Editing a minibinder against RipA

The target is the HTH-type transcriptional regulator RipA from Nocardioidaceae.

Target sequence: MAPQTGEPEVIDSLGHHTAWWRELVGPAAAGRSVLIATNWIRTPRLPVSWGEHVHPDHEMLWGSDGKVGVQVAGRDYWVPASYGLWIPAGVPHAACAVSGTGFNCTWIDRARSPVDATEPVLLPMSPLLVDLLDHLRIDATAPERRRRAEEFALDLLAPDVRGPLSVPRPTSAAARRVADAVLAELTVPRTAEEWAGEFGMSARSLNRAFVAETGLAFGQWRSRARMALAATLLDQGRTVASVARQVGYRTPSAFIAAYRRTTGTSPARHRQHMTHVT

Starting minibinder: MSEFEKNLKEIVKKFEELFKEEGQNVEIKLDFDEENGQIIIEVERYKKSDGSVDMSVEIEIRYSRNRGSEYYVKEMIFQFLASAYDRLVNERR

Computed backbone of the complex, before any changes:
């Protein structure tokens, strides 16, 4: 039933450039009265997807009771329970949620980034931060009081107050045995295939178990564990170059990129901040 | 009727027109409770042969009533409907 009279202007189903949509929504920044806005979303029937798009503000997906995934530049990110996935402003991404999933999208003014990242990063979500964001979603408090609560939420997102960097533990005995072995030998140059083989698993089975039980593919999980060790070494005052070598990186730049991706801050800034807190 | 509600209804109307142009027998149901900040939007397609529902996708949104939240609600609904449109039109070829 396509139109037959020449090529009409066809509204792209991925939709970012239609004139009527832009008129309806207006510019994102115009008239913004809040720094932080949270929407709760539920997909009760069929899986829902959102095609590739970009936002002018920072986005964080969190609080999933099902499965929410995001794709950025060919990389897949899943949002584990108790974590938020931070997507920096201007980063193109696609998203999906399986049926029966509820989750939150929090939008943060682009000028107010507490997270030093240029790529998506997983952030632990403390109960205090969760309760505060829920409060801000439904709060009709006076603008000044709301602004103070928003500023506190931004502080809770900052790396120096998010609590210790940790990894989610797998729940099955089989995956837990692998996780324990990996944590005991974080720096060995062993592939996922080699780790899986030592425990009678295929790499595919290992990855599936880790995604299902921790929300992270095995490689992502291991990288996060290595960055948690790195954070401890930085707290002890070791140099960035020394820490990079100790956690198995050939160059400081590769380590810095991985650390920023995992934690939302640079190793140098982390180290500086710790010396000022005391 | 608020400007936000008018905007949502216009988005729905535009997508209903797009589905009709592609020969799709689709109804978009919008349940909007502005006082409580709740929106339910459902896309249902009906078979031409017997009128039964052969596809149904739904999103529920609870939002705070401020311009920042409302902007992103409109965008999310647009993207949801665009994805549903692409799914149904491409299935048909």
């Amino acid at each position: 039933m396509a139109p037959q009279t020449g090529e009409p202007e066809v509204i792209d189903s991925l939709g970012h450039h239609t004139a009527w949509w832009r008129e309806l929504v207006g510019p994102a920044a115009a008239g913004r009265s809040v720094l932080i806005a949270t929407n709760w979303i539920r997909t009760p029937r069929l899986p829902v997807s959102w095609g590739e798009h970009v936002h002018p503000d920072h986005e964080m997906l969190w609080g999933s009771d099902g499965k929410v995934g995001v794709q950025v530049a060919g990389r897949d990110y899943w949002v584990p329970a108790s974590y938020g996935l931070w997507i920096p402003a201007g980063v193109p991404h696609a998203a999906c949620a399986v049926s029966g999933t509820g989750f939150n999208c929090t939008w943060i003014d682009r000028a107010r980034s507490p997270v030093d990242a240029t790529e998506p990063v997983l952030l632990p979500m403390s109960p205090l931060l969760v309760d505060l964001l829920d409060h801000l979603r439904i709060d009709a408090t006076a603008p000044e009081r709301r602004r103070r609560a928003e500023e506190f939420a931004l502080d809770l997102l900052a790396p120096d107050v998010r609590g210790p960097l940790s990894v989610p533990r797998p729940t099955s005995a089989a995956a837990r045995r692998v996780a324990d072995a990996v944590l005991a030998e974080l720096t060995v140059p062993r592939t996922a295939e080699e780790w899986a083989g030592e425990f009678g698993m295929s790499a595919r089975s290992l990855n599936r178990a880790f995604v299902a039980e921790t929300g992270l593919a095995f490689g992502q999980w291991r990288s996060r564990a290595r960055m948690a060790l790195a954070a401890t070494l930085l707290d002890q005052g070791r140099t960035v170059a020394s820490v990079a070598r100790q956690v198995g990186y050939r160059t400081p730049s590769a380590f810095i990129a991985a650390y920023r991706r995992t934690t939302g801050t640079s190793p140098a800034r982390h180290r500086q901040h710790m010396t000022h807190v005391t | 009727m608020s400007e936000f509600e008018k905007n949502l209804k216009e988005i729905v109307k535009k997508f209903e027109e797009l589905f009709k142009e592609e020969g799709q027998n689709v109804e978009i149901k919008l349940d909007f409770d502005e006082e409580n900040g709740q929106i339910i939007i459902e896309v249902e397609r009906y078979k031409k042969s017997d009128g039964s529902v052969d596809m149904s996708v739904e999103i529920e949104i609870r939002y705070s009533r401020n311009r920042g939240s409302e902007y992103y609600v409109k965008e999310m609904i647009f993207q949801f409907l665009a994805s549903a449109y692409d799914r149904l039109v491409n299935e048909r070829r």

All structures and outcomes here are computed predictions, with no experiment behind them.

Problem: What happens with leucine in place of Phe78, lysine in place of Ala82 and glycine in place of Ser83, all in the binder's second helix?

Solution: The step is predicted to be neutral, so the starting design remains the template, the best design so far. The smaller Leu78 keeps target Trp21 but loses Trp20, and Gly83 gives up a hydrogen bond to the target's Ser49 backbone. Lys82 reaches target Ile11 and Leu14, perhaps compensating.

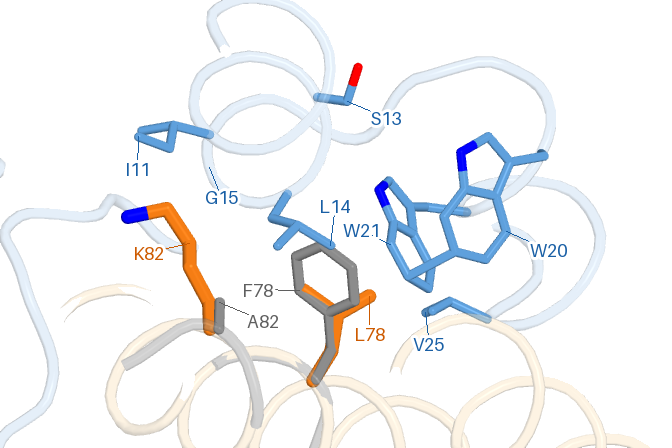
Leucine in place of Phe78 and lysine in place of Ala82 near target Ile11, Leu14, Trp20 and Trp21, with old side chains gray, new ones orange and target residues blue. These views use one predicted model apiece and draw its polar contacts as dashes; the description keeps to bonds found in a majority of the models.

Problem: What about isoleucine in place of Asn7, proline in place of Val57 and glutamate in place of Ala84?

Solution: Computed binding goes up, and this becomes the template. Like their predecessors, Ile7 in the first helix meets target Leu24 and Pro57 in a loop meets target Leu46, while Glu84 has no lasting partner. Isoleucine may suit a leucine neighbor better, and proline may stiffen the loop, but neither is tested alone.

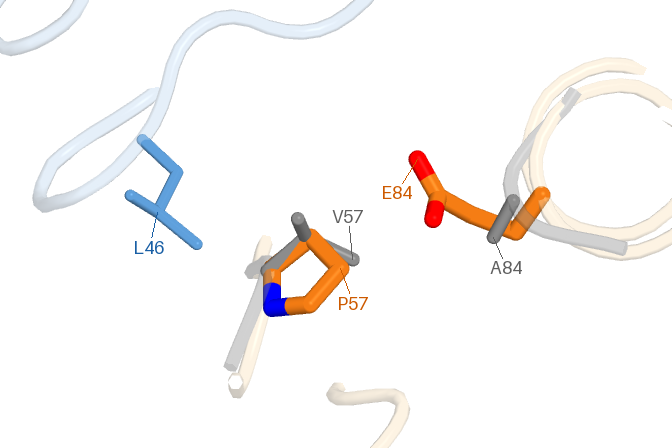
Proline in place of Val57 and glutamate in place of Ala84, with target Leu46.

Problem: How does the binder fare with methionine in place of Phe15, serine in place of Glu58 and leucine in place of Arg67?

Solution: It scores level with the template, which stays. Leu67 trades target Gly31 for Val34, Ile138, Asp139 and Arg146, while Ser58 loses a salt bridge to target Arg45, so the effects may cancel. Met15 keeps phenylalanine's partners.

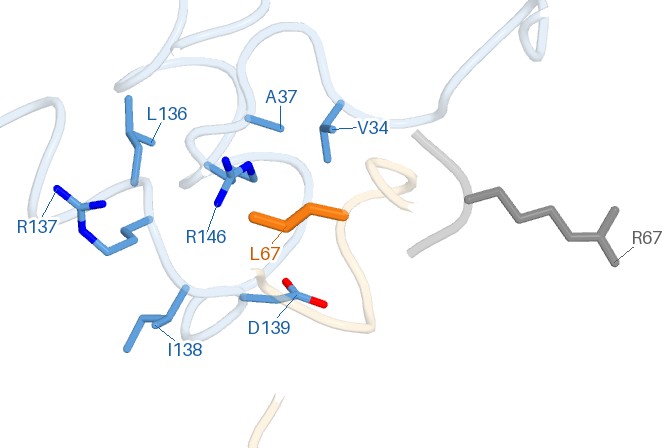
Leucine in place of Arg67 near target Val34, Ile138, Asp139 and Arg146, with the old binder overlaid on the new pose.

Problem: What follows from leucine in place of Glu42, isoleucine in place of Glu75 and leucine in place of Phe78?

Solution: Computed binding holds steady, and the template is kept. In the second strand, Leu42 rests against target Arg45 without the former salt bridge. Ile75 cannot hydrogen bond to target His55 and shifts from Trp21 to Val25, while Leu78 adds target Val10. Nonpolar contact seems to offset the lost polar bonds.

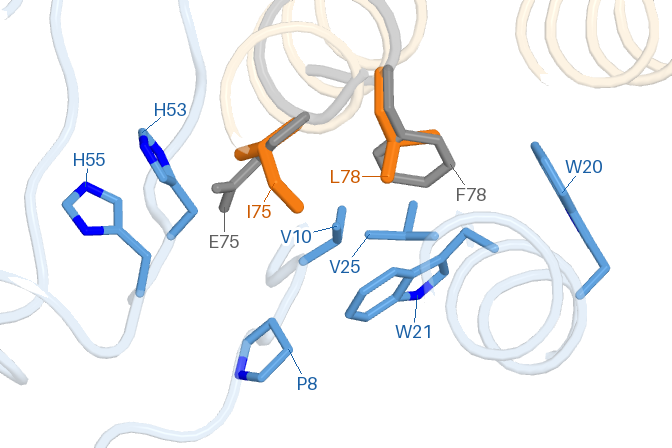
Leucine in place of Phe78 and isoleucine in place of Glu75, near target Trp20, Trp21, Val25 and His55.

Problem: What comes of phenylalanine in place of Arg62, methionine in place of Ser83 and serine in place of Asp86?

Solution: These edits are predicted to be neutral and are set aside. Phe62, in the third strand, adds contact with target Arg42 and keeps the backbone hydrogen bond to Trp40, which needs no particular side chain. Met83 exchanges hydrogen bonds for contact with target Val10 and Ser49, and Ser86 loses the bond to target Ser13.

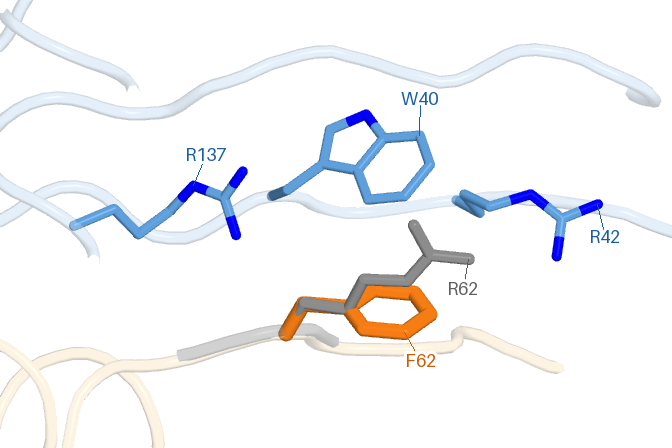
Phenylalanine in place of Arg62, beside target Trp40, Arg42 and Arg137.

Problem: What about aspartate in place of Ser64, aspartate in place of Tyr71 and tryptophan in place of Gln79?

Solution: The design scores far below the template and is dropped. The binder sits differently on the target. Asp64 loses the hydrogen bond to the target's Arg137 backbone, Asp71 abandons target Val25 and Ala28, and Trp79 leaves target Trp50 and His53 for Arg32. Charge at a nonpolar patch or excess bulk could be responsible, but the shift obscures individual effects.

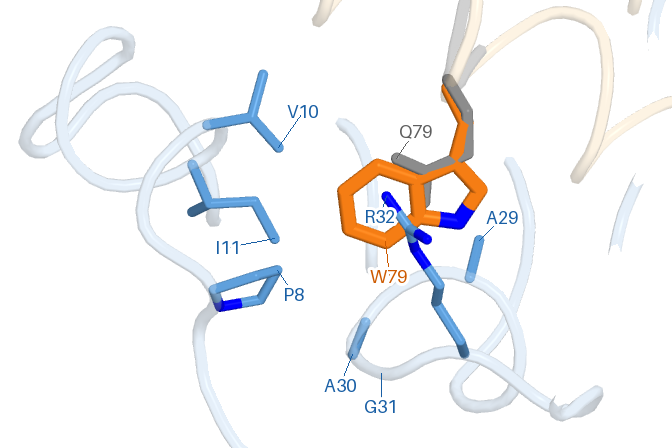
Tryptophan in place of Gln79 near target Val10, Gly31 and Arg32, with the old binder overlaid on the new pose.

Problem: What happens with proline in place of Arg67, leucine in place of Gly68 and asparagine in place of Gln79, all in the second helix?

Solution: This is a better predicted binder and the new template. Gly68 only grazes target Ala37, whereas Leu68 nestles among target Arg32, Val34, Leu35, Ile36, Ala37 and Trp107. Pro67 lets go of target Gly31, and Asn79 keeps target His53 but loses Trp50. Filling a largely hydrophobic pocket is the likeliest explanation, although the edits are not separated.

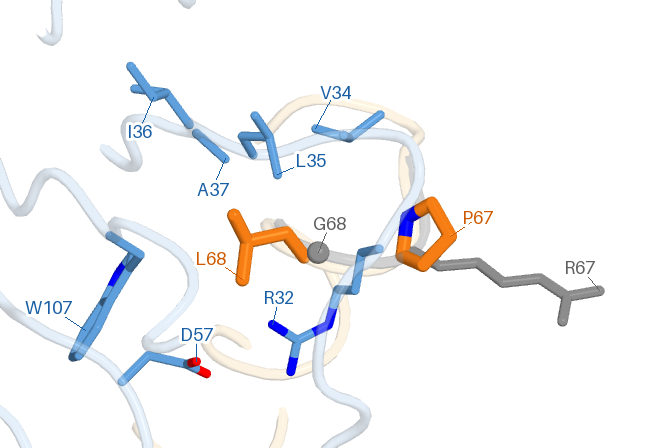
Leucine in place of Gly68 and proline in place of Arg67, near target Val34, Leu35, Ile36, Ala37 and Trp107.

Problem: How about phenylalanine in place of Ile7, methionine in place of Glu60 and lysine in place of Phe80?

Solution: Computed binding goes down, so the template stands. Phe7 adds target Val25, but Lys80 loses target Val48, and Met60 comes off target Trp40 while keeping its backbone bond to Arg42. Putting a charge where a ring covered valine plausibly contributes.

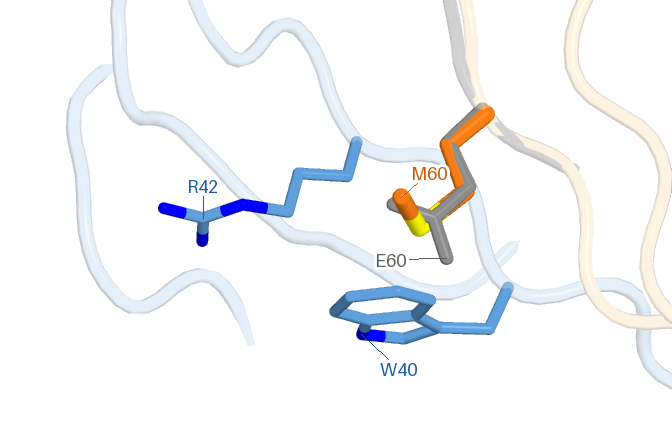
Methionine in place of Glu60, beside target Trp40 and Arg42.

Problem: What is the effect of arginine in place of Lys14, aspartate in place of Glu58 and isoleucine in place of Phe78?

Solution: The design scores about even with the template, which is retained. Arg14 still lies against target Trp20. Asp58 gains a salt bridge to target Arg45, while Ile78 keeps target Trp21 but loses Trp20, possibly an even trade.

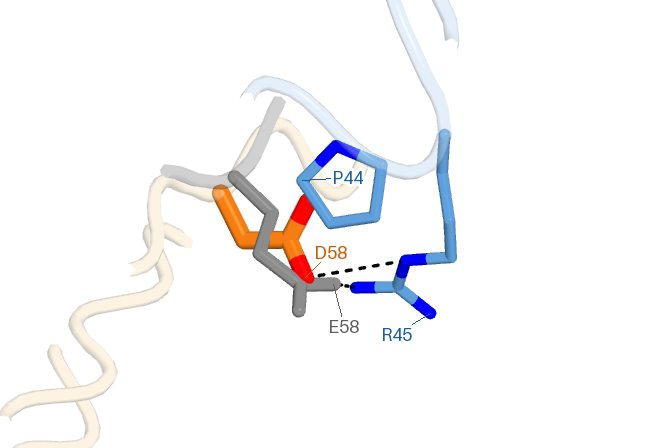
Aspartate in place of Glu58, beside target Pro44 and Arg45.

Problem: What about phenylalanine in place of Met55, asparagine in place of Glu58 and valine in place of Ile61, in and around the third strand?

Solution: The predicted effect is neutral, leaving the template unchanged. Phe55 settles against target Leu46 and Asn58 adds target Arg45, but the shorter Val61 no longer reaches target Ile41.

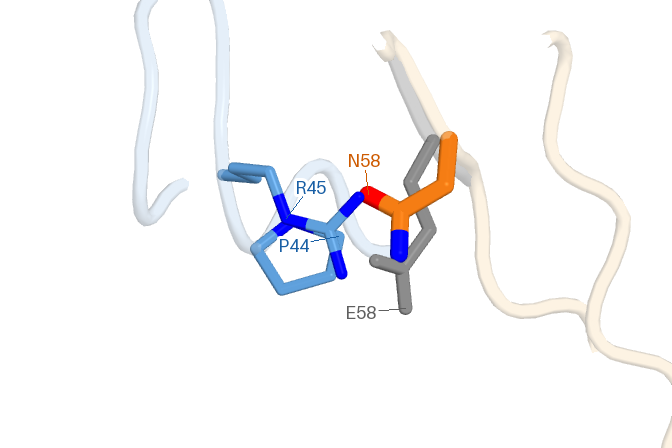
Asparagine in place of Glu58, beside target Pro44 and Arg45.

Problem: What follows from alanine in place of Glu75, tyrosine in place of Ser83 and tyrosine in place of Arg93?

Solution: Computed binding hardly moves, and the template stays. Ala75 keeps target Trp21 but loses His55, again suggesting that this hydrogen bond is dispensable. Tyr83 swaps a bond to the target's Gly51 backbone for contact with Ser49, and the terminal Tyr93 stays clear of the interface.

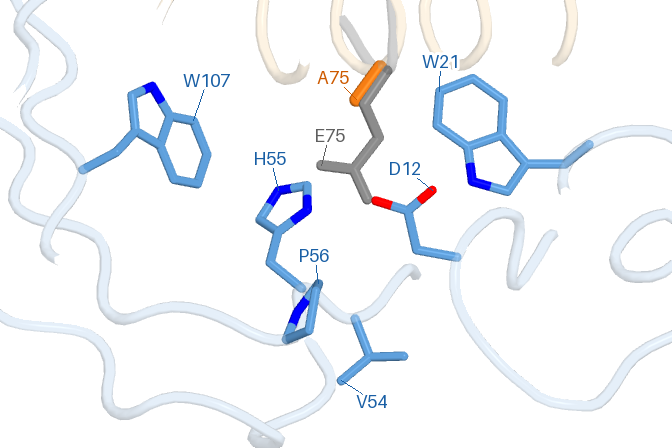
Alanine in place of Glu75, near target Trp21 and His55.

Problem: How does the binder fare with aspartate in place of Ser64, arginine in place of Tyr72 and asparagine in place of Arg87?

Solution: It is inferior by the score and is discarded. Tyr72 lies against target His55, Pro56, Asp57 and Trp107, and hydrogen bonds to Asp57. Arg72 keeps target Trp107 and forms a salt bridge with Asp57 but loses the rest, suggesting that charge cannot replace the ring's fit. Asp64 may share the blame, losing the bond to target Arg137 despite a new salt bridge to Arg146. Position 87 remains marginal.

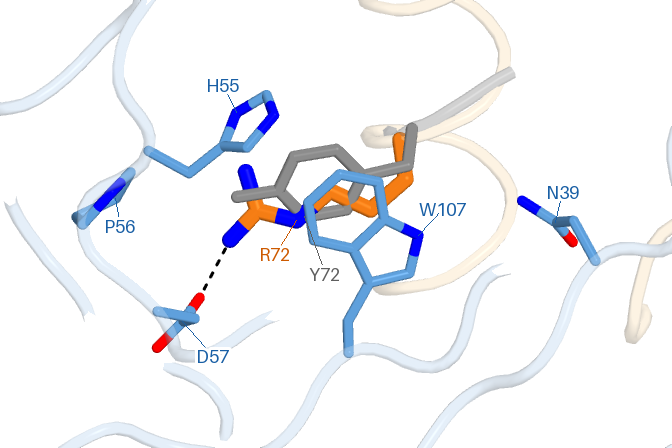
Arginine in place of Tyr72, among target His55, Pro56, Asp57 and Trp107.

Problem: What comes of tyrosine in place of Leu18, lysine in place of Asp86 and lysine in place of Arg93?

Solution: The step is predicted to be neutral and is not carried forward. Tyr18, in the first helix, moves from target His17 to Trp20 and hydrogen bonds to it. Neither lysine finds a steady partner.

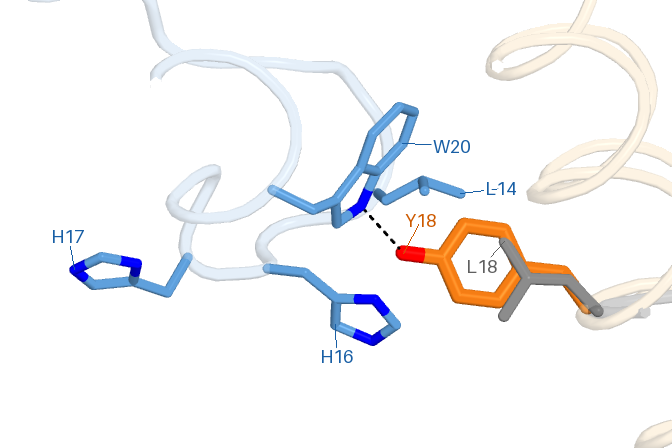
Tyrosine in place of Leu18, near target His17 and Trp20.

Problem: What happens with glutamate in place of Lys14, serine in place of Glu75 and glutamate in place of Asp86?

Solution: This is a comparable predicted binder, so the template holds. Position 14 touches target Trp20 with either charge, and Ser75 keeps target Trp21 without His55. Glu86 sits near the like-charged target Asp12 with no evident net cost.

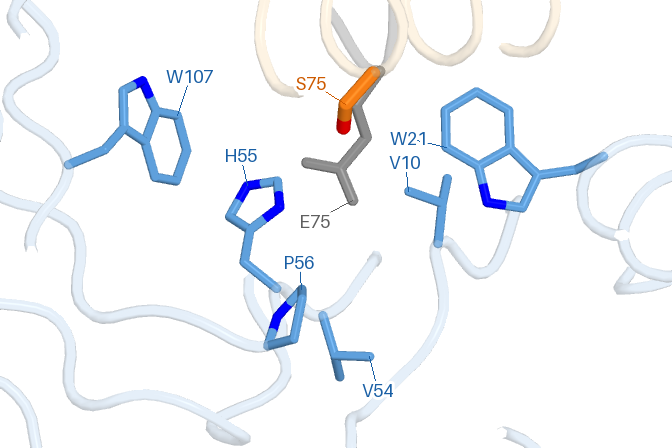
Serine in place of Glu75, near target Trp21 and His55.

Problem: How about tyrosine in place of the binder's Ile11, tyrosine in place of Leu18 and valine in place of Asp86?

Solution: Computed binding is essentially unchanged, and the template stays. Tyr11 extends from target Trp20 to Trp21, Leu24 and Val25, and Tyr18 hydrogen bonds to target His17 and Trp20. Val86 only brushes the target. Binder Ile61 loses target Ile41, but the contacts do not clearly explain why the gains bring nothing.

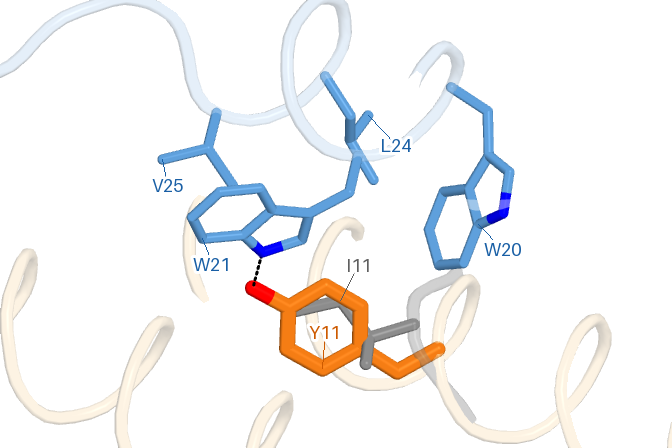
Tyrosine in place of binder Ile11, among target Trp20, Trp21, Leu24 and Val25.

Problem: What is the effect of tyrosine in place of Leu18, histidine in place of Ser56 and isoleucine in place of Lys74?

Solution: The design scores alongside the template and does not replace it. Tyr18 now meets target Val10, His56 reaches target Arg45, and Ile74 adds target Trp21 to Val25. Binder Phe15 loses target Leu14 and Trp20, which may cancel those gains.

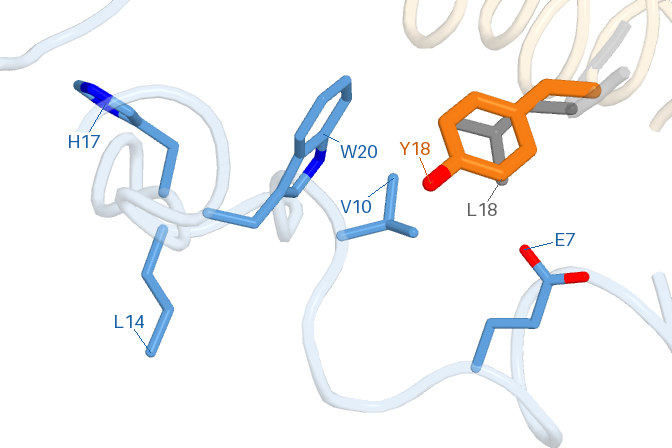
Tyrosine in place of Leu18, near target Val10, Leu14, His17 and Trp20.

The best design overall comes from the seventh step. It carries isoleucine in place of Asn7, proline in place of Val57, proline in place of Arg67, leucine in place of Gly68, asparagine in place of Gln79 and glutamate in place of Ala84.

Final sequence: MSEFEKILKEIVKKFEELFKEEGQNVEIKLDFDEENGQIIIEVERYKKSDGSVDMSPEIEIRYSRNPLSEYYVKEMIFNFLASEYDRLVNERR

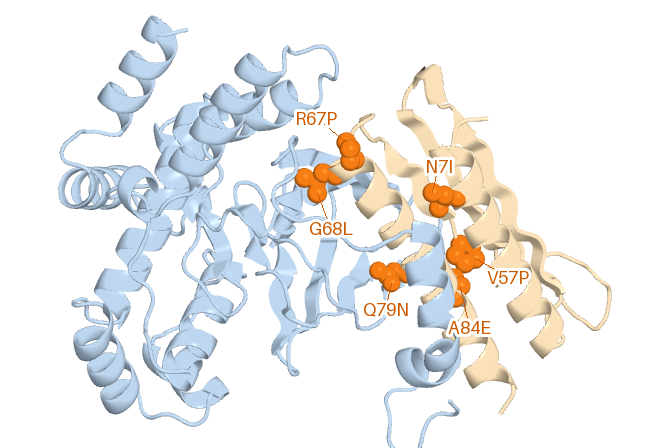
The final complex, with the target pale blue, the binder pale orange and side chains that differ from the start as orange spheres.

The predictions favor a binder whose second helix brings hydrophobic and aromatic side chains to RipA: leucine at 68 for the pocket around target Val34 and Trp107, tyrosine at 71 for target Val25 and Ala28, tyrosine at 72 for target His55 through Asp57, and phenylalanine at 80 for target Val48. In support, binder Ile7, Ile11 and Phe15 cover the target helix around Trp20 and Leu24, Pro57 meets target Leu46, and the backbone at 60 and 62 pairs with target Arg42 and Trp40.

Binder positions 14, 58, 75, 78, 83 and 86 tolerate several side chains, and extra contacts alone often leave predicted binding unchanged. The predictions lean against aspartate at 64 or 71, arginine at 72, tryptophan at 79 and lysine at 80, though each is tried only alongside other edits. Overall, they favor filling nonpolar gaps and keeping well-seated rings over exchanging those rings for charges.